# Mutating an antibody against a YolD-like protein

The target is a YolD-like family protein from Bacillaceae: MKDRGIMKWMPAFIQPEQMKMMKEAQADYYKLEKPVLDEHEIEEINSTILEAIEFTQEVTVTYFENGSFKPCMGYIHFLDQYNKHIRVMDKFEEVHRIKFEDIINVQII

The starting antibody Fv, numbered sequentially along each chain, is: VH: QVQLVESGPGLVQPSQSLSITCTVSGFSLTDRAIHWVRQSPGKGLEWLGVIGRDGKKIYNAAFISRLSITKDNSKSQVFFKMNSLQPNDTAVYYCDRQKSGDESISYWGQGTLVTVSA VL: DVLMTQSPLSLPVSLGDQASISCRSSQTLLHNNVNVYVEWYLQKPGQSPKLLIYKVTNRAYGVPDRFSGSGSGTDFTLKISRVEAEDLGVYYCFQTFHDPPTFGGGTKLEIK

Predicted structure:
């Protein structure tokens, strides 16, 4: 029987070329460099997002923005492949849009 | 053009209830949460509570026994009610729409002064 | 509740000076080694508070680049590189990570 965990075959909503754009480094004495994720890390992110949606699990999304890492905590409300972002609903029912290319890590709480 | 306007009674007698209406324009209450904050000389800025886009309510525990926030999406109105007012509840009361992940701006009403007579 | 302690309470400056305002939280605002939800507001006389900085470092819409936020854990700073007359007022820090959200006590930026 084929593996039910073949979520890696799912059309990658976080595609490698989007992640390659993340290698822009900004030189600033208050800013970090944006990490470059390898294929394994991208696949883990994609897999965790799908799991969190399927089982309605709260996540912490770590993303890179304006020279630093930022957290976003909540439930993945929607996956928008056309506009290339996820929507995370926080504890106040406010929606946050996080571009696929900016996602560094997703951790189920 | 996003706008929030508070409308309240101005003067309240001790032990009475406060009712304030926040009327919003330029956006839908089905899309955004509305927070309530007050500002007093003795306590500064205090966060009171929030009503979410889907109607979830979170209240500051210090006020939960006497605070009720409701809304009517079709009227673009949020209703703030606080019972058992005392003179130290004298403050300017604000409704606000905090920033979203898409927009890096918050919108506050002008505030309404509520005085609780001694 | 998380106490947000600002210093100084009053900061007299000359126009063109650099200003630095400190905010310290009574509990860590670090989650998974990433700073969470610290905001800065400016309230000018007779006005409502206006957002300056969110998520520790991000400038709000229309906020000049002379404003910068920094910090980690329990210590957060707002800097103004060259104070202008429009910058005068009371600055508040604000955290939304711990319940309830709490404001700092304010720092009044005023002319020396």

All structures and binding effects described here are predicted by computer rather than measured.

## Asparagine in place of light-chain Tyr37

Tyr37, in CDR-L1, hydrogen-bonds to the backbone of target Met73. What happens with the shorter asparagine?

Result: The mutation is predicted to be beneficial, and this mutant becomes the working design. Asn37 has no lasting contact with the target, so the contacts do not explain the gain.

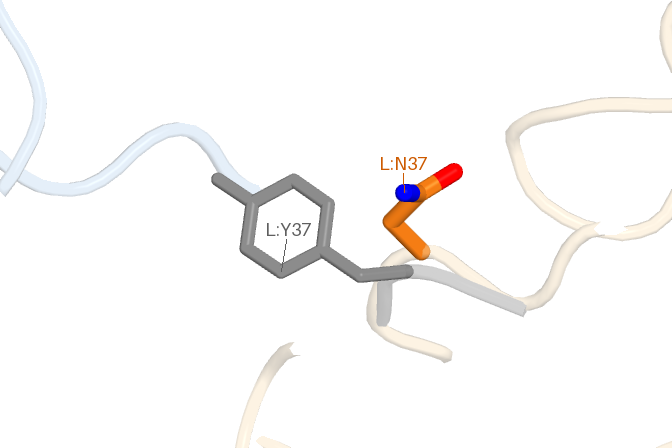
Asparagine (orange) in place of light-chain Tyr37 (gray), with no target residue, blue in other close-ups, near enough to draw. Here and below, any dashes link polar atoms that lie close in one sampled model; the text counts only contacts that most of the models share.

## Glutamate in place of heavy-chain Gly52

Gly52, in CDR-H2, only grazes target Phe92 and Glu93. How does an acidic side chain fare here?

Result: It is predicted to be severely damaging. No reliable binding arrangement emerges, perhaps because glutamate crowds the site and repels Glu93.

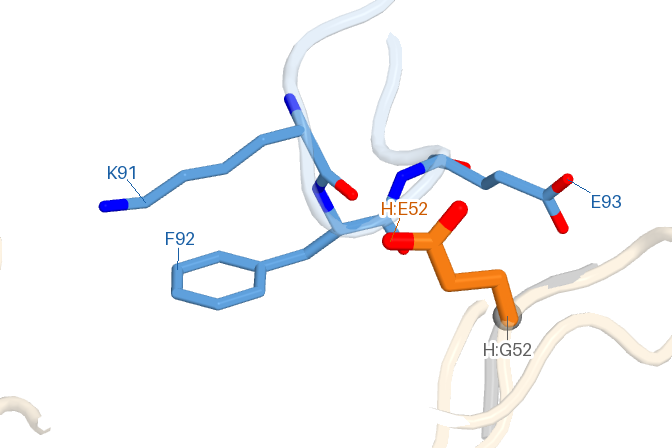
Glutamate in place of heavy-chain Gly52, overlaid on the earlier complex with target Lys91, Phe92 and Glu93.

## Lysine in place of light-chain Asn58

Asn58, in CDR-L2, hydrogen-bonds to target Glu65 and Asn66. What does a positive charge do?

Result: The mutant scores far below the working design. Lys58 forms a salt bridge with Glu65, but the bond to Asn66 disappears, and nearby target Lys70 may repel the new charge.

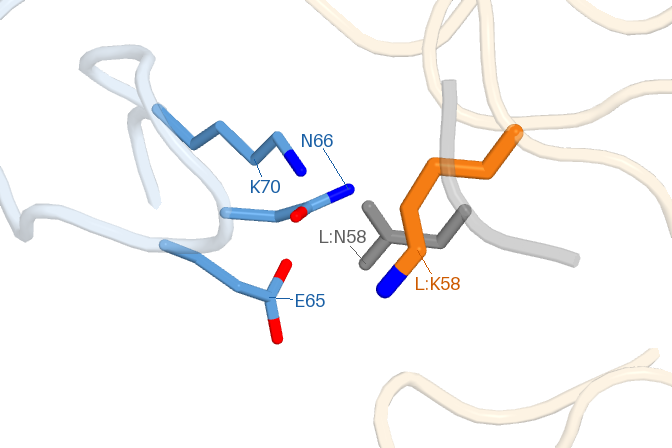
Lysine in place of light-chain Asn58, with target Glu65, Asn66 and Lys70.

## Glutamate in place of heavy-chain Asp54

Asp54, in CDR-H2, rests against target Glu93 and makes a backbone hydrogen bond to it, despite their like charges. Does a longer acid matter?

Result: The mutation is predicted to be advantageous and is carried forward. Glu54 keeps those interactions and also reaches target Met89, which may add useful packing.

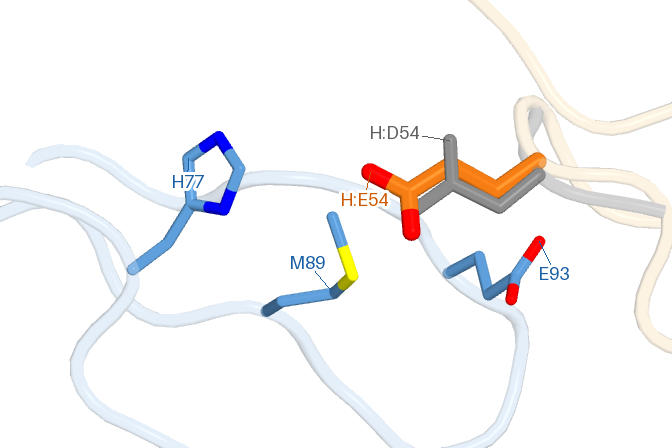
Glutamate in place of heavy-chain Asp54, with target His77, Met89 and Glu93.

## Serine in place of heavy-chain Ala33

Ala33, in CDR-H1, lies against target Glu94 and shares a backbone hydrogen bond with it. What does adding a hydroxyl do?

Result: The predicted effect is neutral, and alanine stays. Ser33 retains these contacts and hydrogen-bonds to the backbone of target Phe92, possibly just repaying the cost of shedding water from the hydroxyl.

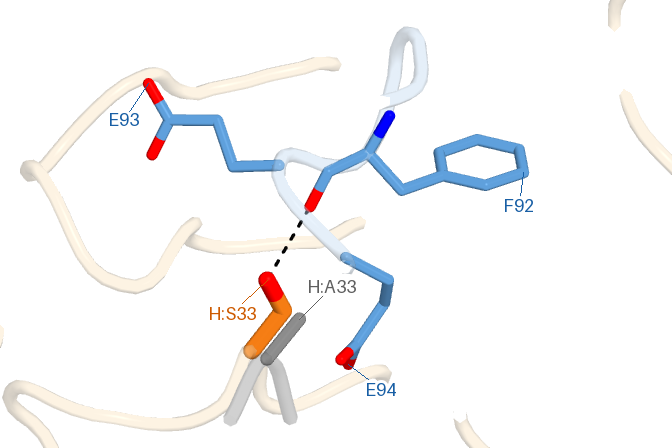
Serine in place of heavy-chain Ala33, with target Phe92, Glu93 and Glu94.

## Leucine in place of light-chain Asp99

Asp99, in CDR-L3, forms a salt bridge with target Lys91. How does a hydrophobic residue compare?

Result: Leucine is predicted to be strongly deleterious, and the complex cannot be modelled with confidence. Leaving Lys91 without its charged partner is a likely cause.

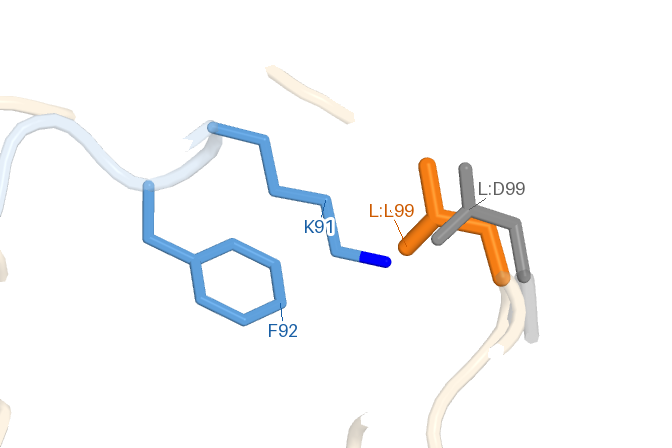
Leucine in place of light-chain Asp99, overlaid on the earlier complex with target Lys91 and Phe92.

## Alanine in place of heavy-chain Gly52

Gly52 makes only glancing contact with target Phe92 and Glu93. What difference does a methyl group make?

Result: The mutant scores below the working design. Ala52 presses against Glu93, while heavy-chain Arg53 loses its backbone hydrogen bond to Glu93 and its packing against Glu93 and target Val95. Together with the glutamate mutant, this suggests the loop needs glycine's small size or flexibility.

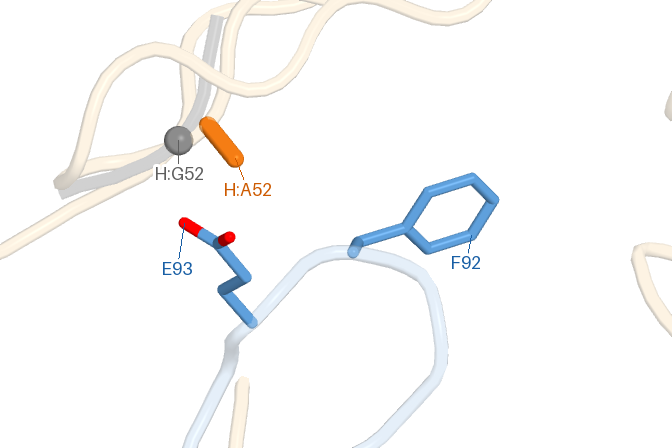
Alanine in place of heavy-chain Gly52, with target Phe92 and Glu93.

## Lysine in place of light-chain Pro101

Pro101, in CDR-L3, sits against the ring of target Phe92. What follows from a long, charged side chain here?

Result: The prediction is heavily damaging, with no dependable placement of the antibody. Lysine probably suits the aromatic ring poorly, and losing proline's rigidity may reshape the loop.

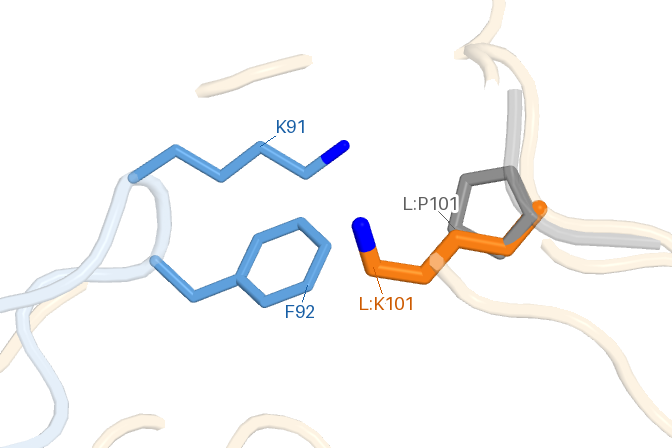
Lysine in place of light-chain Pro101, overlaid on the earlier complex with target Lys91 and Phe92.

## Glutamine in place of heavy-chain Arg32

Arg32, in CDR-H1, forms a salt bridge with target Glu94. How does an uncharged polar residue perform?

Result: Glutamine is predicted to be deleterious, and it hardly reaches Glu94. Backbone hydrogen bonds from heavy-chain Ala33 to Glu94 and heavy-chain Gly101 to target His96 vanish, as does the packing of light-chain Thr96 against target Phe92. The salt bridge may therefore steady the surrounding interface.

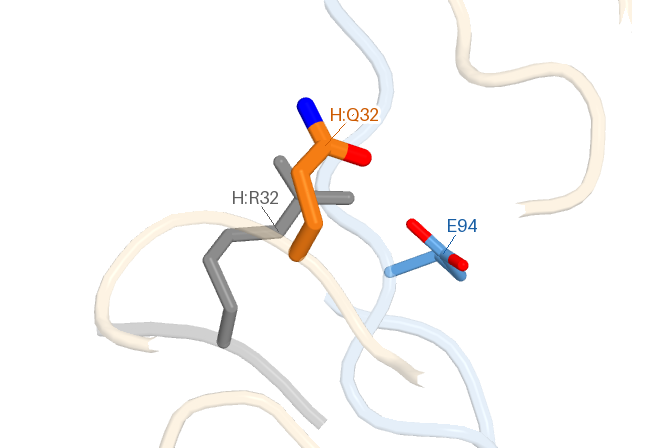
Glutamine in place of heavy-chain Arg32, with target Glu94.

## Aspartate in place of light-chain Asn58

Asn58 still hydrogen-bonds to target Glu65 and Asn66. What does a negative charge do?

Result: This mutant scores above the working design and replaces it. Asp58 keeps the bond to Asn66, packs against it, and forms a salt bridge with target Lys70, though it lies near the like-charged Glu65. Given the lysine mutant, complementing Lys70 seems to matter more than complementing Glu65.

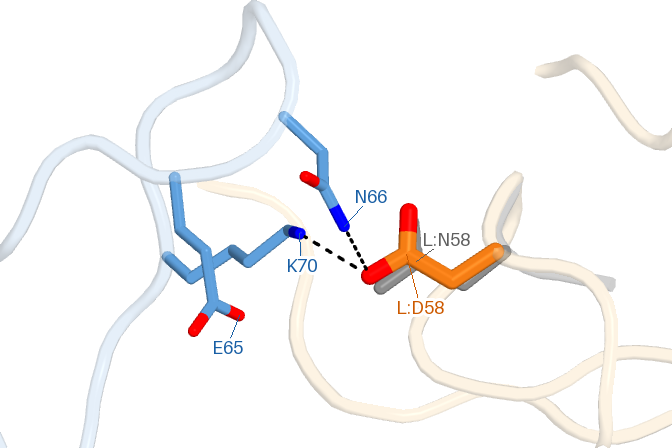
Aspartate in place of light-chain Asn58, with target Glu65, Asn66 and Lys70.

## Valine in place of heavy-chain Ile105

Ile105, in CDR-H3, has no persistent contact with the target. Does trimming it matter?

Result: Valine is predicted to be tolerated but is not adopted. It also stays clear of the target, and although heavy-chain Glu54 loses touch with target Met89, little changes overall.

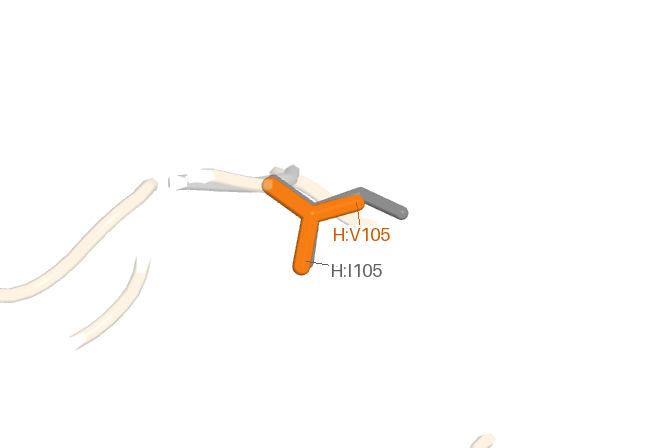
Valine in place of heavy-chain Ile105, with no target residue near enough to draw.

## Serine in place of heavy-chain Ala33, with light-chain Asp58 present

Ala33 retains its packing and backbone hydrogen bond with target Glu94. How does serine fare in the updated working design?

Result: Once more the prediction is neutral, and alanine remains. The added bond to the target's Phe92 backbone reappears without evident benefit.

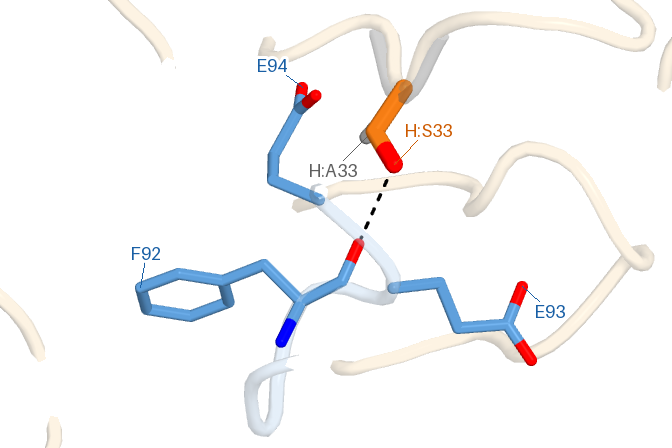
Serine in place of heavy-chain Ala33, beside target Phe92, Glu93 and Glu94.

## Glutamine in place of light-chain His31

His31, in CDR-L1, hydrogen-bonds to target Thr60 and lies against Thr60 and Met73. What happens when a flexible amide replaces the ring?

Result: The mutant scores level with the working design, which keeps histidine. Gln31 preserves those contacts, and both it and light-chain Val36 gain packing against target Pro71. Either polar side chain apparently serves.

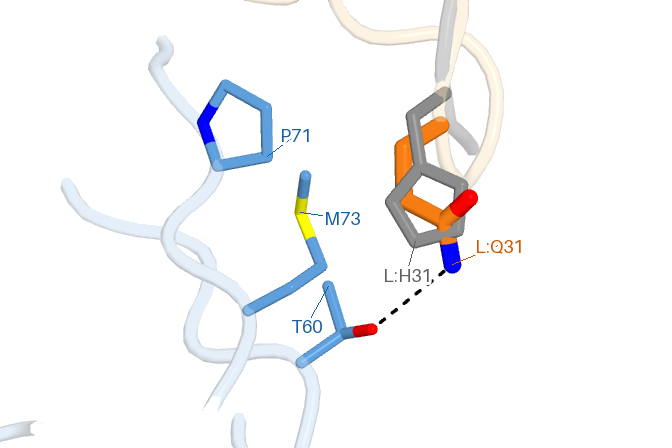
Glutamine in place of light-chain His31, with target Thr60, Pro71 and Met73.

## Aspartate in place of heavy-chain Glu54

Glu54 touches target Met89 and Glu93 and makes a backbone hydrogen bond to the latter. What does restoring the original residue do?

Result: The reversal is predicted to be neutral, and glutamate is retained. Asp54 keeps the Glu93 interactions but loses Met89. This casts doubt on the Met89 explanation: glutamate's earlier advantage may be modest or depend on the rest of the design.

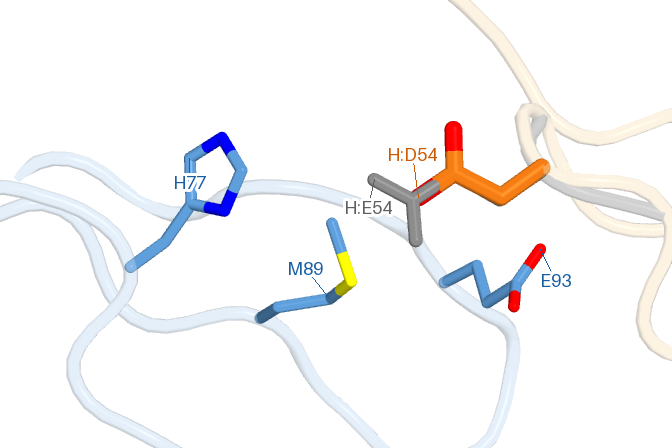
Aspartate in place of heavy-chain Glu54, with target His77, Met89 and Glu93.

## Asparagine in place of heavy-chain Asp102

Asp102, in CDR-H3, lies against target Arg97 and forms a salt bridge with it. What comes of removing the charge?

Result: The mutation is predicted to be tolerated, without a gain, so aspartate stays. Asn102 still packs against Arg97 and hydrogen-bonds to its backbone, which may offset the lost salt bridge.

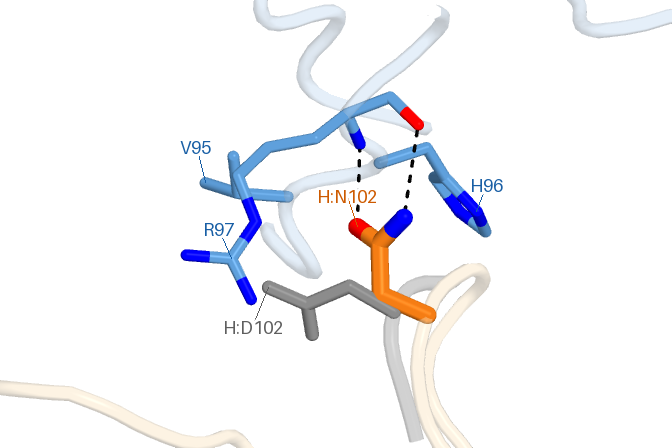
Asparagine in place of heavy-chain Asp102, with target Val95, His96 and Arg97.

## The resulting design

The best design carries light-chain Asn37 and Asp58 and heavy-chain Glu54. It scores far above the starting antibody, and its interface is predicted with confidence.

Its sequence is: VH: QVQLVESGPGLVQPSQSLSITCTVSGFSLTDRAIHWVRQSPGKGLEWLGVIGREGKKIYNAAFISRLSITKDNSKSQVFFKMNSLQPNDTAVYYCDRQKSGDESISYWGQGTLVTVSA VL: DVLMTQSPLSLPVSLGDQASISCRSSQTLLHNNVNVNVEWYLQKPGQSPKLLIYKVTDRAYGVPDRFSGSGSGTDFTLKISRVEAEDLGVYYCFQTFHDPPTFGGGTKLEIK

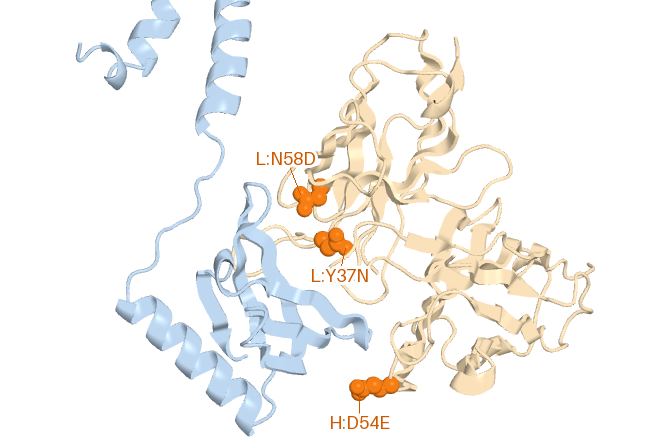
The whole final complex, with the target pale blue, the antibody pale orange and the mutated side chains as orange spheres.

## What this target wants from a binder

The predictions favor a close fit around target Lys91 through Glu94. The Phe92 ring is surrounded by heavy-chain His35, Trp47, Val50 and Ile58 and light-chain Thr96 and Pro101, while CDR-H2 holds Glu93 through backbone hydrogen bonds. Here they favor glycine at heavy-chain 52 and proline at light-chain 101, and argue against bulk at the former or lysine at the latter.

They also favor specific charge pairs: heavy-chain Arg32 with target Glu94, light-chain Asp99 with target Lys91, and light-chain Asp58 with target Lys70. Avoid removing the charge at heavy-chain 32 or light-chain 99, or making light-chain 58 positive. Asparagine is preferred to tyrosine at light-chain 37, for unclear reasons, and glutamate only tentatively to aspartate at heavy-chain 54.

Similar residues are predicted to be tolerated at heavy-chain 33, 102 and 105 and light-chain 31. An extra hydrogen bond or salt bridge does not by itself ensure better predicted binding, so judge each alongside its neighbors.